# Interface mutations in a minibinder against an Algoriphagus tetratricopeptide repeat protein

The target is a tetratricopeptide repeat protein from Algoriphagus.

Target sequence: MSNLNRLRALHEFCETEPDNPFNWYALALEYQEHDPEKTSELFNKLLLEHPDYLPTYYPAAHFFSDQDDIEKALDIFEKGISLAKIQGETKTLNELSSALEMLKFENDLD

Starting minibinder: SSILESIRKMKVALDGAEDQVKKNPDIIYSFLKAIAEGQGMTLEEAIEILKSKGVEVDYDPDFPISVEEALEIVKGLKEMVEEMEKAQ

Co-folded model of the target and the binder:
Amino acid sequence: MSNLNRLRALHEFCETEPDNPFNWYALALEYQEHDPEKTSELFNKLLLEHPDYLPTYYPAAHFFSDQDDIEKALDIFEKGISLAKIQGETKTLNELSSALEMLKFENDLD
Amino acid sequence: SSILESIRKMKVALDGAEDQVKKNPDIIYSFLKAIAEGQGMTLEEAIEILKSKGVEVDYDPDFPISVEEALEIVKGLKEMVEEMEKAQ
Repeated sequence: MSNLNRLRALHEFCETEPDNPFNWYALALEYQEHDPEKTSELFNKLLLEHPDYLPTYYPAAHFFSDQDDIEKALDIFEKGISLAKIQGETKTLNELSSALEMLKFENDLD
Repeated sequence: SSILESIRKMKVALDGAEDQVKKNPDIIYSFLKAIAEGQGMTLEEAIEILKSKGVEVDYDPDFPISVEEALEIVKGLKEMVEEMEKAQ
């Protein structure tokens, strides 16, 4: 049983309950290692249609950093940090902040 | 709180998952990964929590899982998410 069976099931699940960002998030994570074009599409969808869904931000920023879209990764980290502050999510705030600092260091930014 | 809102969205997804695992039991691996990562825990940490609840989890996404095994994981994940909710 392969990733293809999970993808089919997740797509059906997303169609059945399209307004739940968890479903689209689970689908994005499933594509993440295999299809960068679809992964990009799904993370962009989540960020546009569910900007208050905090779990998106860390994996999305990391994904775009891995695709060498550093400017987009920085923007996503910064937006996630702002959202984590608004939501009072201290653990997530610290994780996003540390990742942002590492990305800046790795790219000689300040 | 926004933690409670995120937990509620996971609960809704898990309620739908019971029907989906009957058709496609492998979907449970996607949910396990998504819940663990969404809570800032490693997959191994999430698996250990499920094992502590008596759920046998041998995580191998390339190996077939039975509907019965997938339903047990759904039940364990629901209990985990309920405990997260109560801790708020």

All structures and binding changes described here are computational predictions rather than experimental observations.

## Helix 3 and its neighbours

The first mutant combines Asp26→Leu, Ala34→Ser and Ile35→Leu in binder helix 3 and is predicted to weaken binding greatly. In the starting design, Asp26 rests against target Arg6, Ala34 against target Phe22, Tyr25 and Ala26, and Ile35 against the same Phe22. A hydroxyl may suit this largely nonpolar patch poorly, but the mutant has no reliable pose from which to judge.

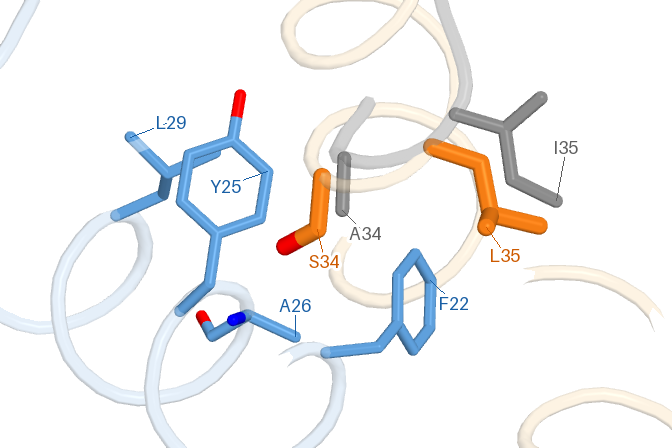
Ala34→Ser and Ile35→Leu are overlaid on the earlier pose near target Phe22, Tyr25 and Ala26, with old side chains gray, new ones orange and target residues blue. In every panel, a dashed line is a polar contact in that particular model; the description keeps to bonds found in a majority of the models.

Ile3→Trp, Ala13→Lys and Ala34→Val together are predicted to destabilize the complex severely. Val34 keeps alanine's partners, and Lys13 adds a salt bridge to target Glu17 and a hydrogen bond to target Asn23. However, the binder shifts: position 3 leaves target Glu89, Lys9 loses its backbone hydrogen bond to target Asn20, and Phe31 parts from target Leu10. The new polar contacts apparently fail to compensate.

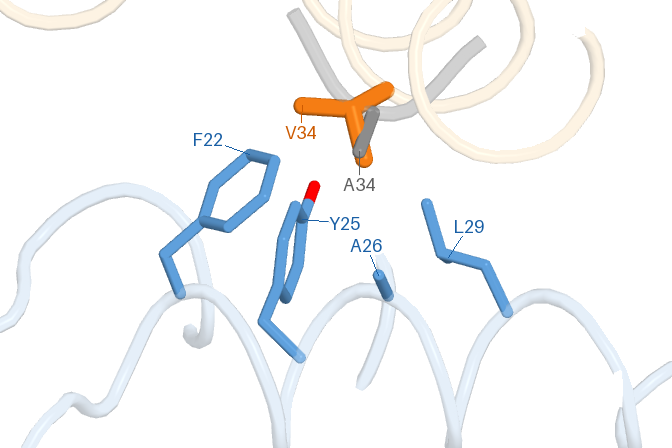
Ala34→Val is shown with target Phe22, Tyr25, Ala26 and Leu29.

Much weaker binding is also predicted for Ser2→Tyr, Ala34→Met and Glu37→Ile. The mutant, which cannot be placed with confidence, gives up the serine that hydrogen-bonds to target Gln87 and a glutamate that grazes target Tyr25 and Leu29. Methionine may also overfill the space that Ala34 occupies.

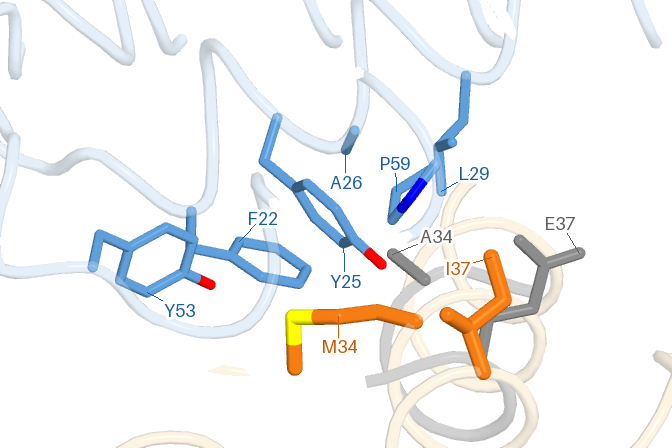
Ala34→Met and Glu37→Ile appear near target Phe22, Tyr25 and Leu29.

The combination of Ala17→Val, Lys23→Leu, Ile27→Glu and Glu37→Arg is predicted to weaken binding sharply. No dependable pose emerges, but leucine cannot keep the salt bridge from binder Lys23 to target Glu12. Glutamate at position 27 would also bring a charge against target Ala9, Leu10 and Phe13, probably at a high desolvation cost.

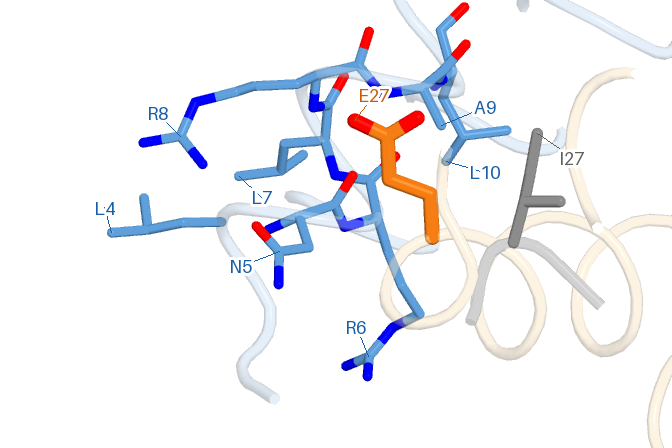
Ile27→Glu is overlaid on the earlier pose near target Arg6, Ala9 and Leu10.

Gly16→Ser, in the loop after binder helix 1, is predicted to leave binding essentially unchanged. Serine makes fuller contact with target Phe13 than glycine does and hydrogen-bonds to target Glu17. These additions bring no evident benefit, and the starting design remains the current lead.

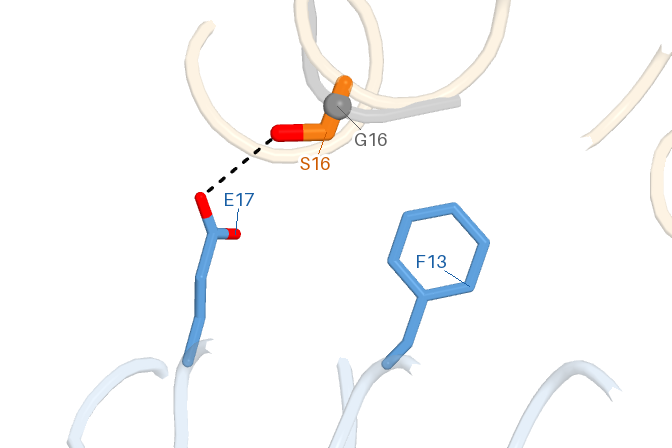
Gly16→Ser is shown beside target Phe13 and Glu17.

With Lys9→Tyr, Val12→Asn and Ile27→Trp, the complex is predicted to be strongly destabilized. In the current lead, Lys9 lies against target Asn20, Pro21 and Tyr53, while Val12 only brushes the target. Tryptophan may be too large for the site of Ile27, although the mutant's uncertain placement leaves the cause open.

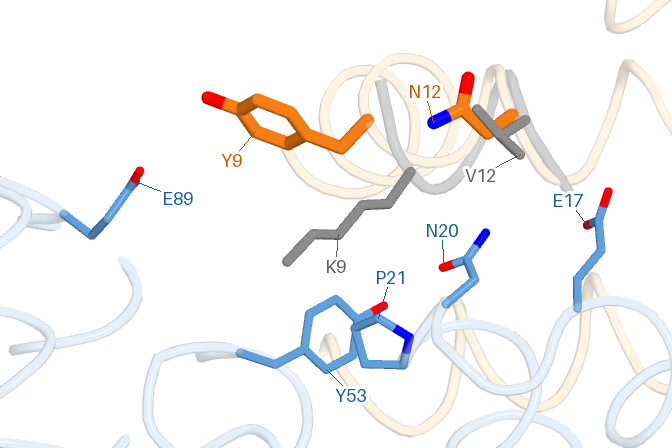
Lys9→Tyr and Val12→Asn are overlaid on the earlier pose near target Asn20, Pro21 and Tyr53.

Ser30→Leu alone is predicted to weaken binding greatly. This helix 3 serine touches target Leu10 and hydrogen-bonds to target Glu30. Leucine contacts target Arg6, Leu10 and Glu30 but cannot form that bond, and binder Ile27 loses contact with Leu10. The site therefore seems to prefer a small hydrogen-bonding side chain to added hydrophobic bulk.

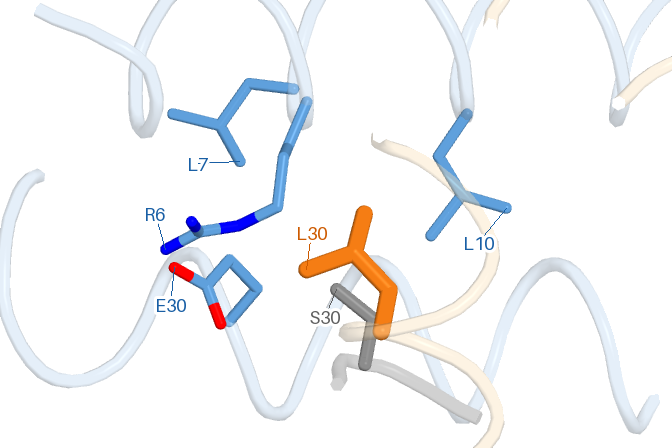
Ser30→Leu is shown among target Arg6, Leu10 and Glu30.

## The binder's amino terminus and the target's aromatic patch

Ile3→Asp, in binder helix 1, is predicted to strengthen binding. Both residues lie against target Glu89, but Asp3 adds a hydrogen bond to it through the backbone. That bond may outweigh the repulsion between the neighbouring carboxylates, though the contacts give only a partial explanation. This mutant becomes the current lead.

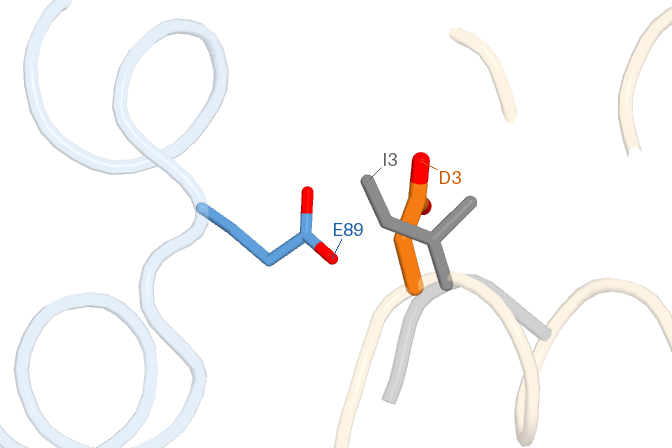
Ile3→Asp is shown beside target Glu89.

Ser1→Met, Phe31→Pro and Pro61→Asp are jointly predicted to destabilize the complex severely. In the current lead, Phe31 meets target Leu10, Phe13 and Phe22, and the Pro61 backbone hydrogen-bonds to target Arg6. The mutant's pose is unresolved, but proline at position 31 removes an aromatic ring and probably distorts helix 3.

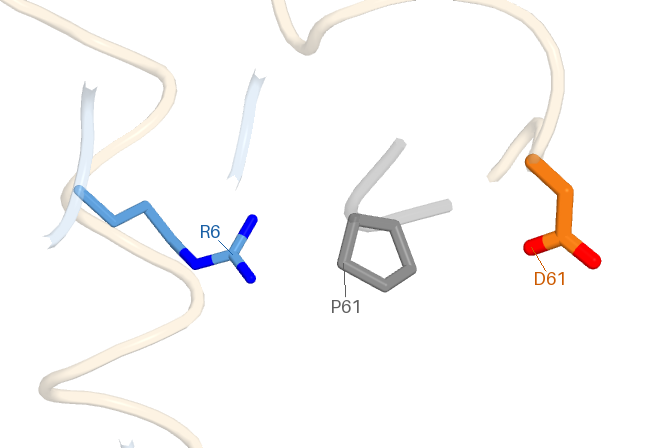
Pro61→Asp is overlaid on the earlier pose beside target Arg6.

The mutant carrying Ala13→Asn, Ser30→Gly, Ala34→Leu and Asp62→Glu is predicted to bind far more weakly. It adopts a different pose, in which positions 13 and 34 retain only target Phe22 among their partners, and Gly30 makes no hydrogen bond to target Glu30. Crowding by leucine and a helix loosened by glycine could both contribute.

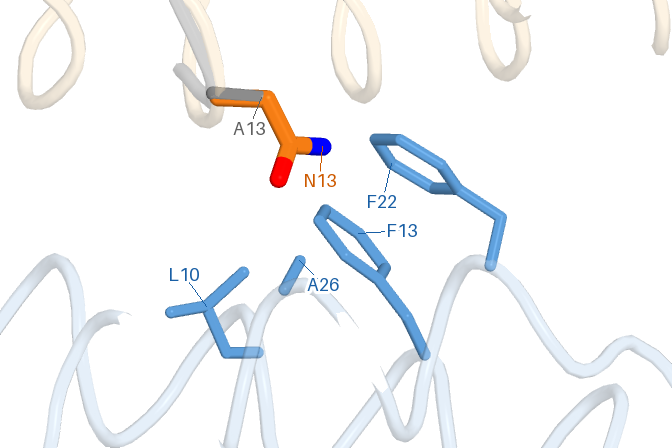
Ala13→Asn is shown near target Phe13 and Phe22, with the old binder overlaid on the new pose.

Little change in binding is predicted for Ser1→Leu, Val12→Ala and Tyr29→Gln. Binder positions 1 and 12 have at most marginal contacts before and after, while Gln29 only skims target Arg6, against which tyrosine rests. These positions appear tolerant, but the mutations are not retained.

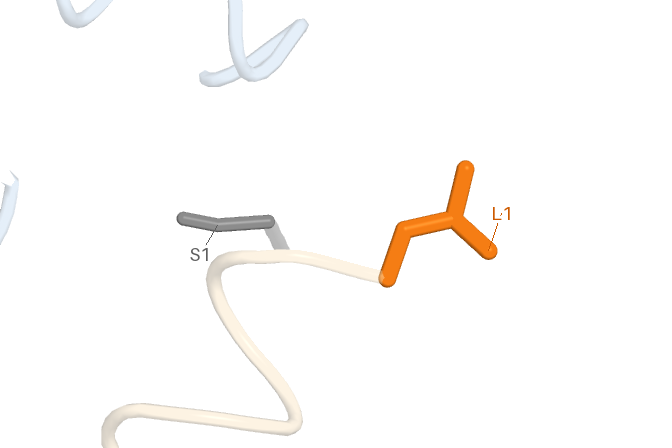
Ser1→Leu is shown with the old binder overlaid on the new pose and no target residue close enough to draw.

Lys9→Asn, Gln20→Lys, Ile27→Val and Phe63→Glu together are predicted to stabilize the complex. Lys20, in helix 2, keeps the contact with target Phe13 and adds a salt bridge to target Glu17. Val27 preserves isoleucine's nonpolar partners, and position 63 still has no steady contact. Asn9 meets target Pro55 in place of Asn20, Pro21 and Tyr53, while target Glu89 exchanges binder Asp3 for binder Ser2, Glu5 and Ser6. The salt bridge and the separation of Asp3 from Glu89 are plausible benefits, but neither is isolated. All four mutations enter the current lead.

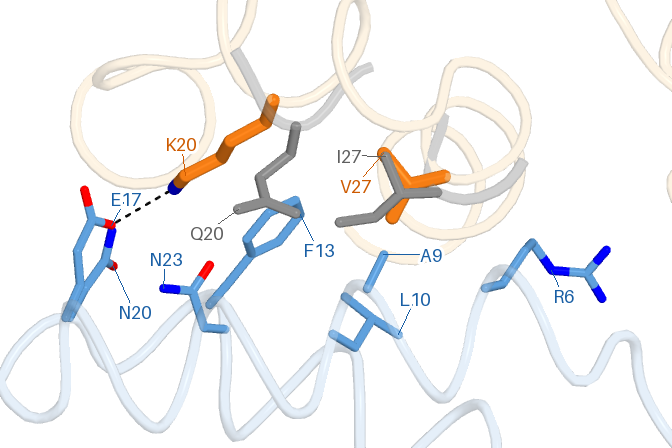
Ile27→Val and Gln20→Lys are shown with target Ala9, Leu10, Phe13 and Glu17.

Phe31→Gly is predicted to weaken binding. The binder's ring sits against target Phe13 and Phe22, whereas glycine scarcely reaches Phe22. New hydrogen bonds appear elsewhere, but they seem insufficient to replace the aromatic packing.

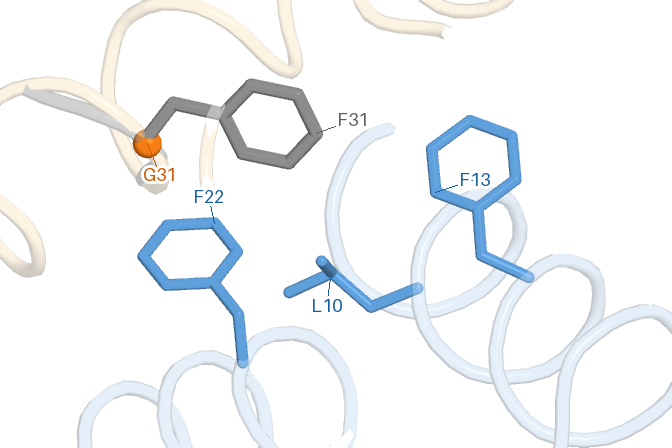
Phe31→Gly is shown near target Leu10, Phe13 and Phe22.

A large destabilization is predicted for Ser1→Thr, Ala34→Gln and Gly38→Ala. In the current lead, Ala34 touches target Tyr25 and the Gly38 backbone hydrogen-bonds to it. Enlarging both residues may prevent this close approach, though there is no trustworthy mutant pose to confirm it.

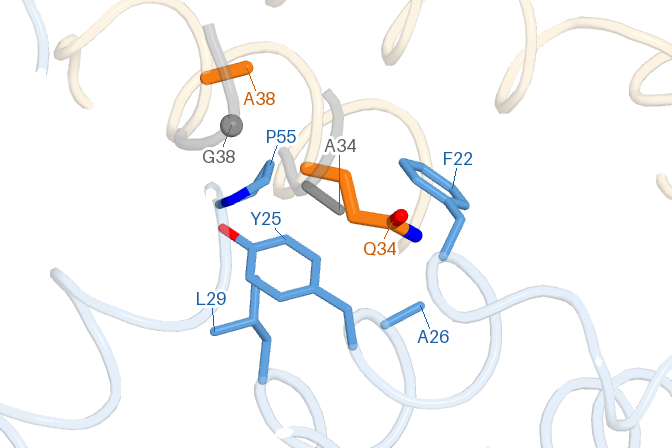
Ala34→Gln and Gly38→Ala appear beside target Phe22, Tyr25 and Ala26.

## The surface around target Arg6

Ser30→Ala, Ile35→Met and Pro61→Gln are predicted to destabilize the complex. Met35 still touches target Phe22, and Gln61 retains the backbone hydrogen bond to target Arg6. Ala30, however, loses the hydrogen bonds that serine now makes to target Arg6 and Glu30, along with its contact with target Leu10. The missing hydroxyl is a plausible cause, consistent with Ser30→Leu, although the other mutations may contribute.

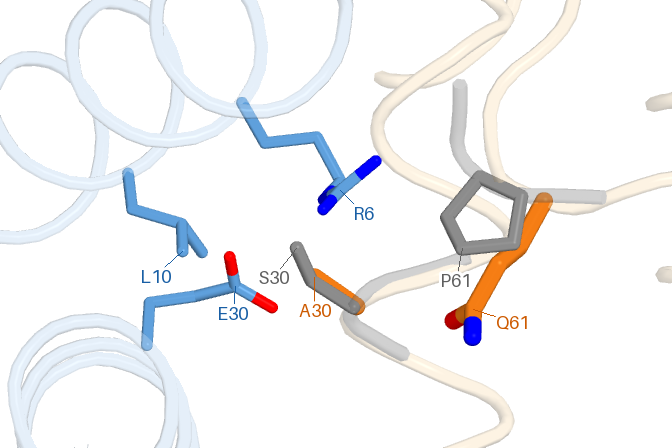
Ser30→Ala and Pro61→Gln are shown with target Arg6, Leu10 and Glu30.

Combining Ser2→Asp, Val27→Glu, Ser30→Leu and Phe31→Met is predicted to weaken binding drastically. The mutant cannot be positioned reliably. In the current lead's arrangement, it would put binder Asp2 beside the like charge of target Glu89, press Glu27 onto a nonpolar surface, and lack both the Ser30 hydroxyl and the Phe31 ring.

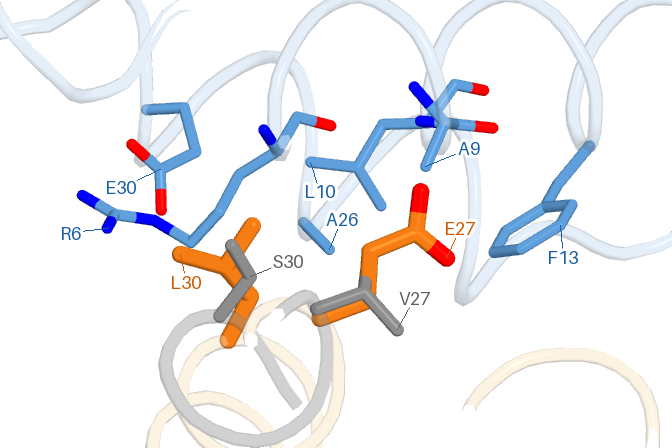
Ser30→Leu and Val27→Glu are overlaid on the earlier pose near target Leu10, Phe13 and Glu30.

Asn24→His, Asp26→Glu and Ala46→Leu are predicted to strengthen binding. In the loop before helix 3, His24 gives up asparagine's hydrogen bond to the backbone of target Asn5, but keeps target Ala9, reaches target Phe13 and hydrogen-bonds to target Glu12. Glu26 settles against target Asn5 and Arg6, which aspartate only grazes. Position 46, in helix 4, has no steady target contact in either form. Greater reach at positions 24 and 26 may explain the gain, and all three mutations join the current lead.

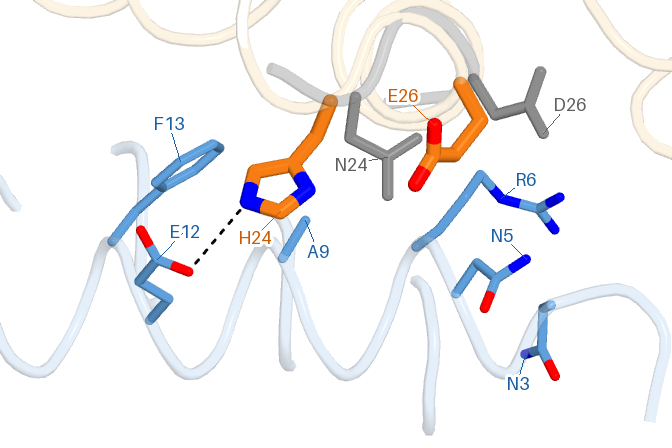
Asn24→His and Asp26→Glu are shown with target Asn5, Arg6, Glu12 and Phe13.

Glu26→Gln has no appreciable predicted effect on binding. Contact with target Asn5 and Arg6 loosens, binder Glu37 leaves target Tyr25, and binder Gly40 loses a backbone hydrogen bond to target Lys91. Neither these contacts nor the negative charge seems essential, and the current lead keeps Glu26.

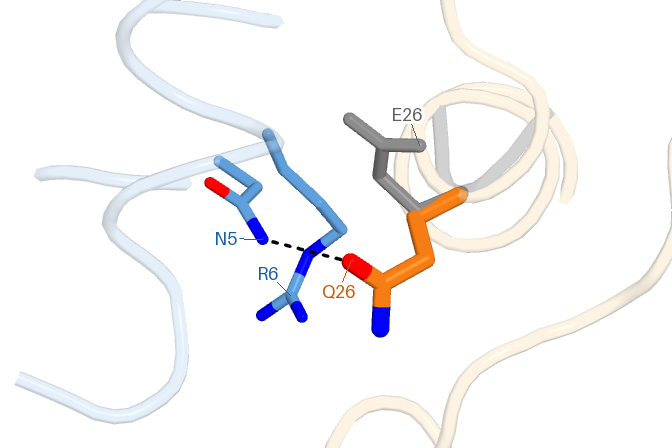
Glu26→Gln is shown beside target Asn5 and Arg6.

Glu26→Arg, Phe31→His and Glu37→Lys are predicted to destabilize the complex greatly. The binder docks differently: position 26 leaves target Asn5 and Arg6 for Tyr58 and Glu95, position 31 leaves target Phe13 and Phe22 for Tyr25, and position 37 leaves target Tyr25 and Leu29 for Tyr53. Repulsion from Arg6 and a more polar ring at position 31 may disfavor the earlier pose.

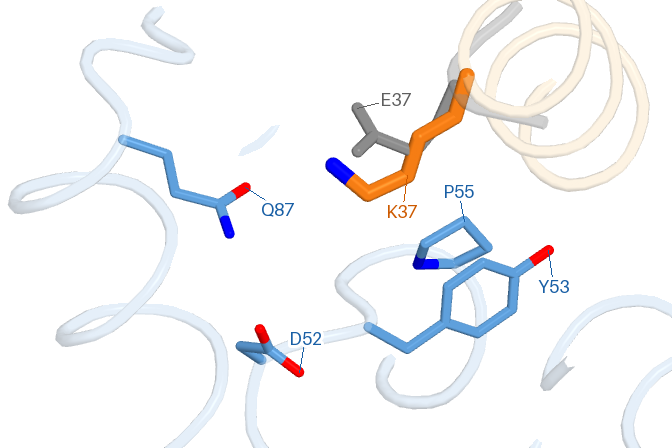
Glu37→Lys is shown near target Asp52, Tyr53 and Pro55, with the old binder overlaid on the new pose.

## The interface as a whole

The best design carries Ile3→Asp, Lys9→Asn, Gln20→Lys, Asn24→His, Asp26→Glu, Ile27→Val, Ala46→Leu and Phe63→Glu. Its interface is modelled with confidence, and it is predicted to bind far more strongly than the starting design.

Final sequence: SSDLESIRNMKVALDGAEDKVKKHPEVIYSFLKAIAEGQGMTLEELIEILKSKGVEVDYDPDEPISVEEALEIVKGLKEMVEEMEKAQ

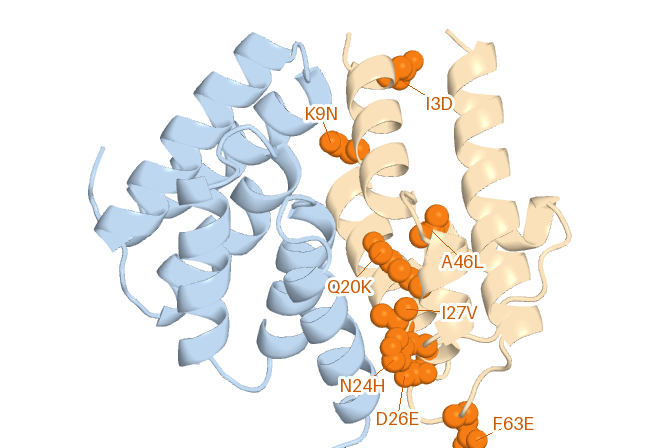
The final complex is shown with the target pale blue, the binder pale orange and side chains that differ from the start as orange spheres.

The predictions favor an interface carried by binder helix 3. Single mutations give the clearest support to a small hydrogen-bonding serine at position 30, facing target Arg6 and Glu30, and to phenylalanine at position 31, against target Phe13 and Phe22. Combined mutations suggest valine or isoleucine at position 27, and alanine at 34 and glycine at 38 beside target Tyr25.

Around this core, the predictions favor polar side chains: aspartate over isoleucine at binder position 3 and, on evidence from combinations, lysine at 20 for target Glu17, histidine at 24 for target Glu12, and glutamate or glutamine at 26. They argue against leucine at binder position 30 and loss of the ring at 31. Less directly, they disfavor charge or great bulk at 27, anything larger than alanine at 34, and a positive charge facing target Arg6.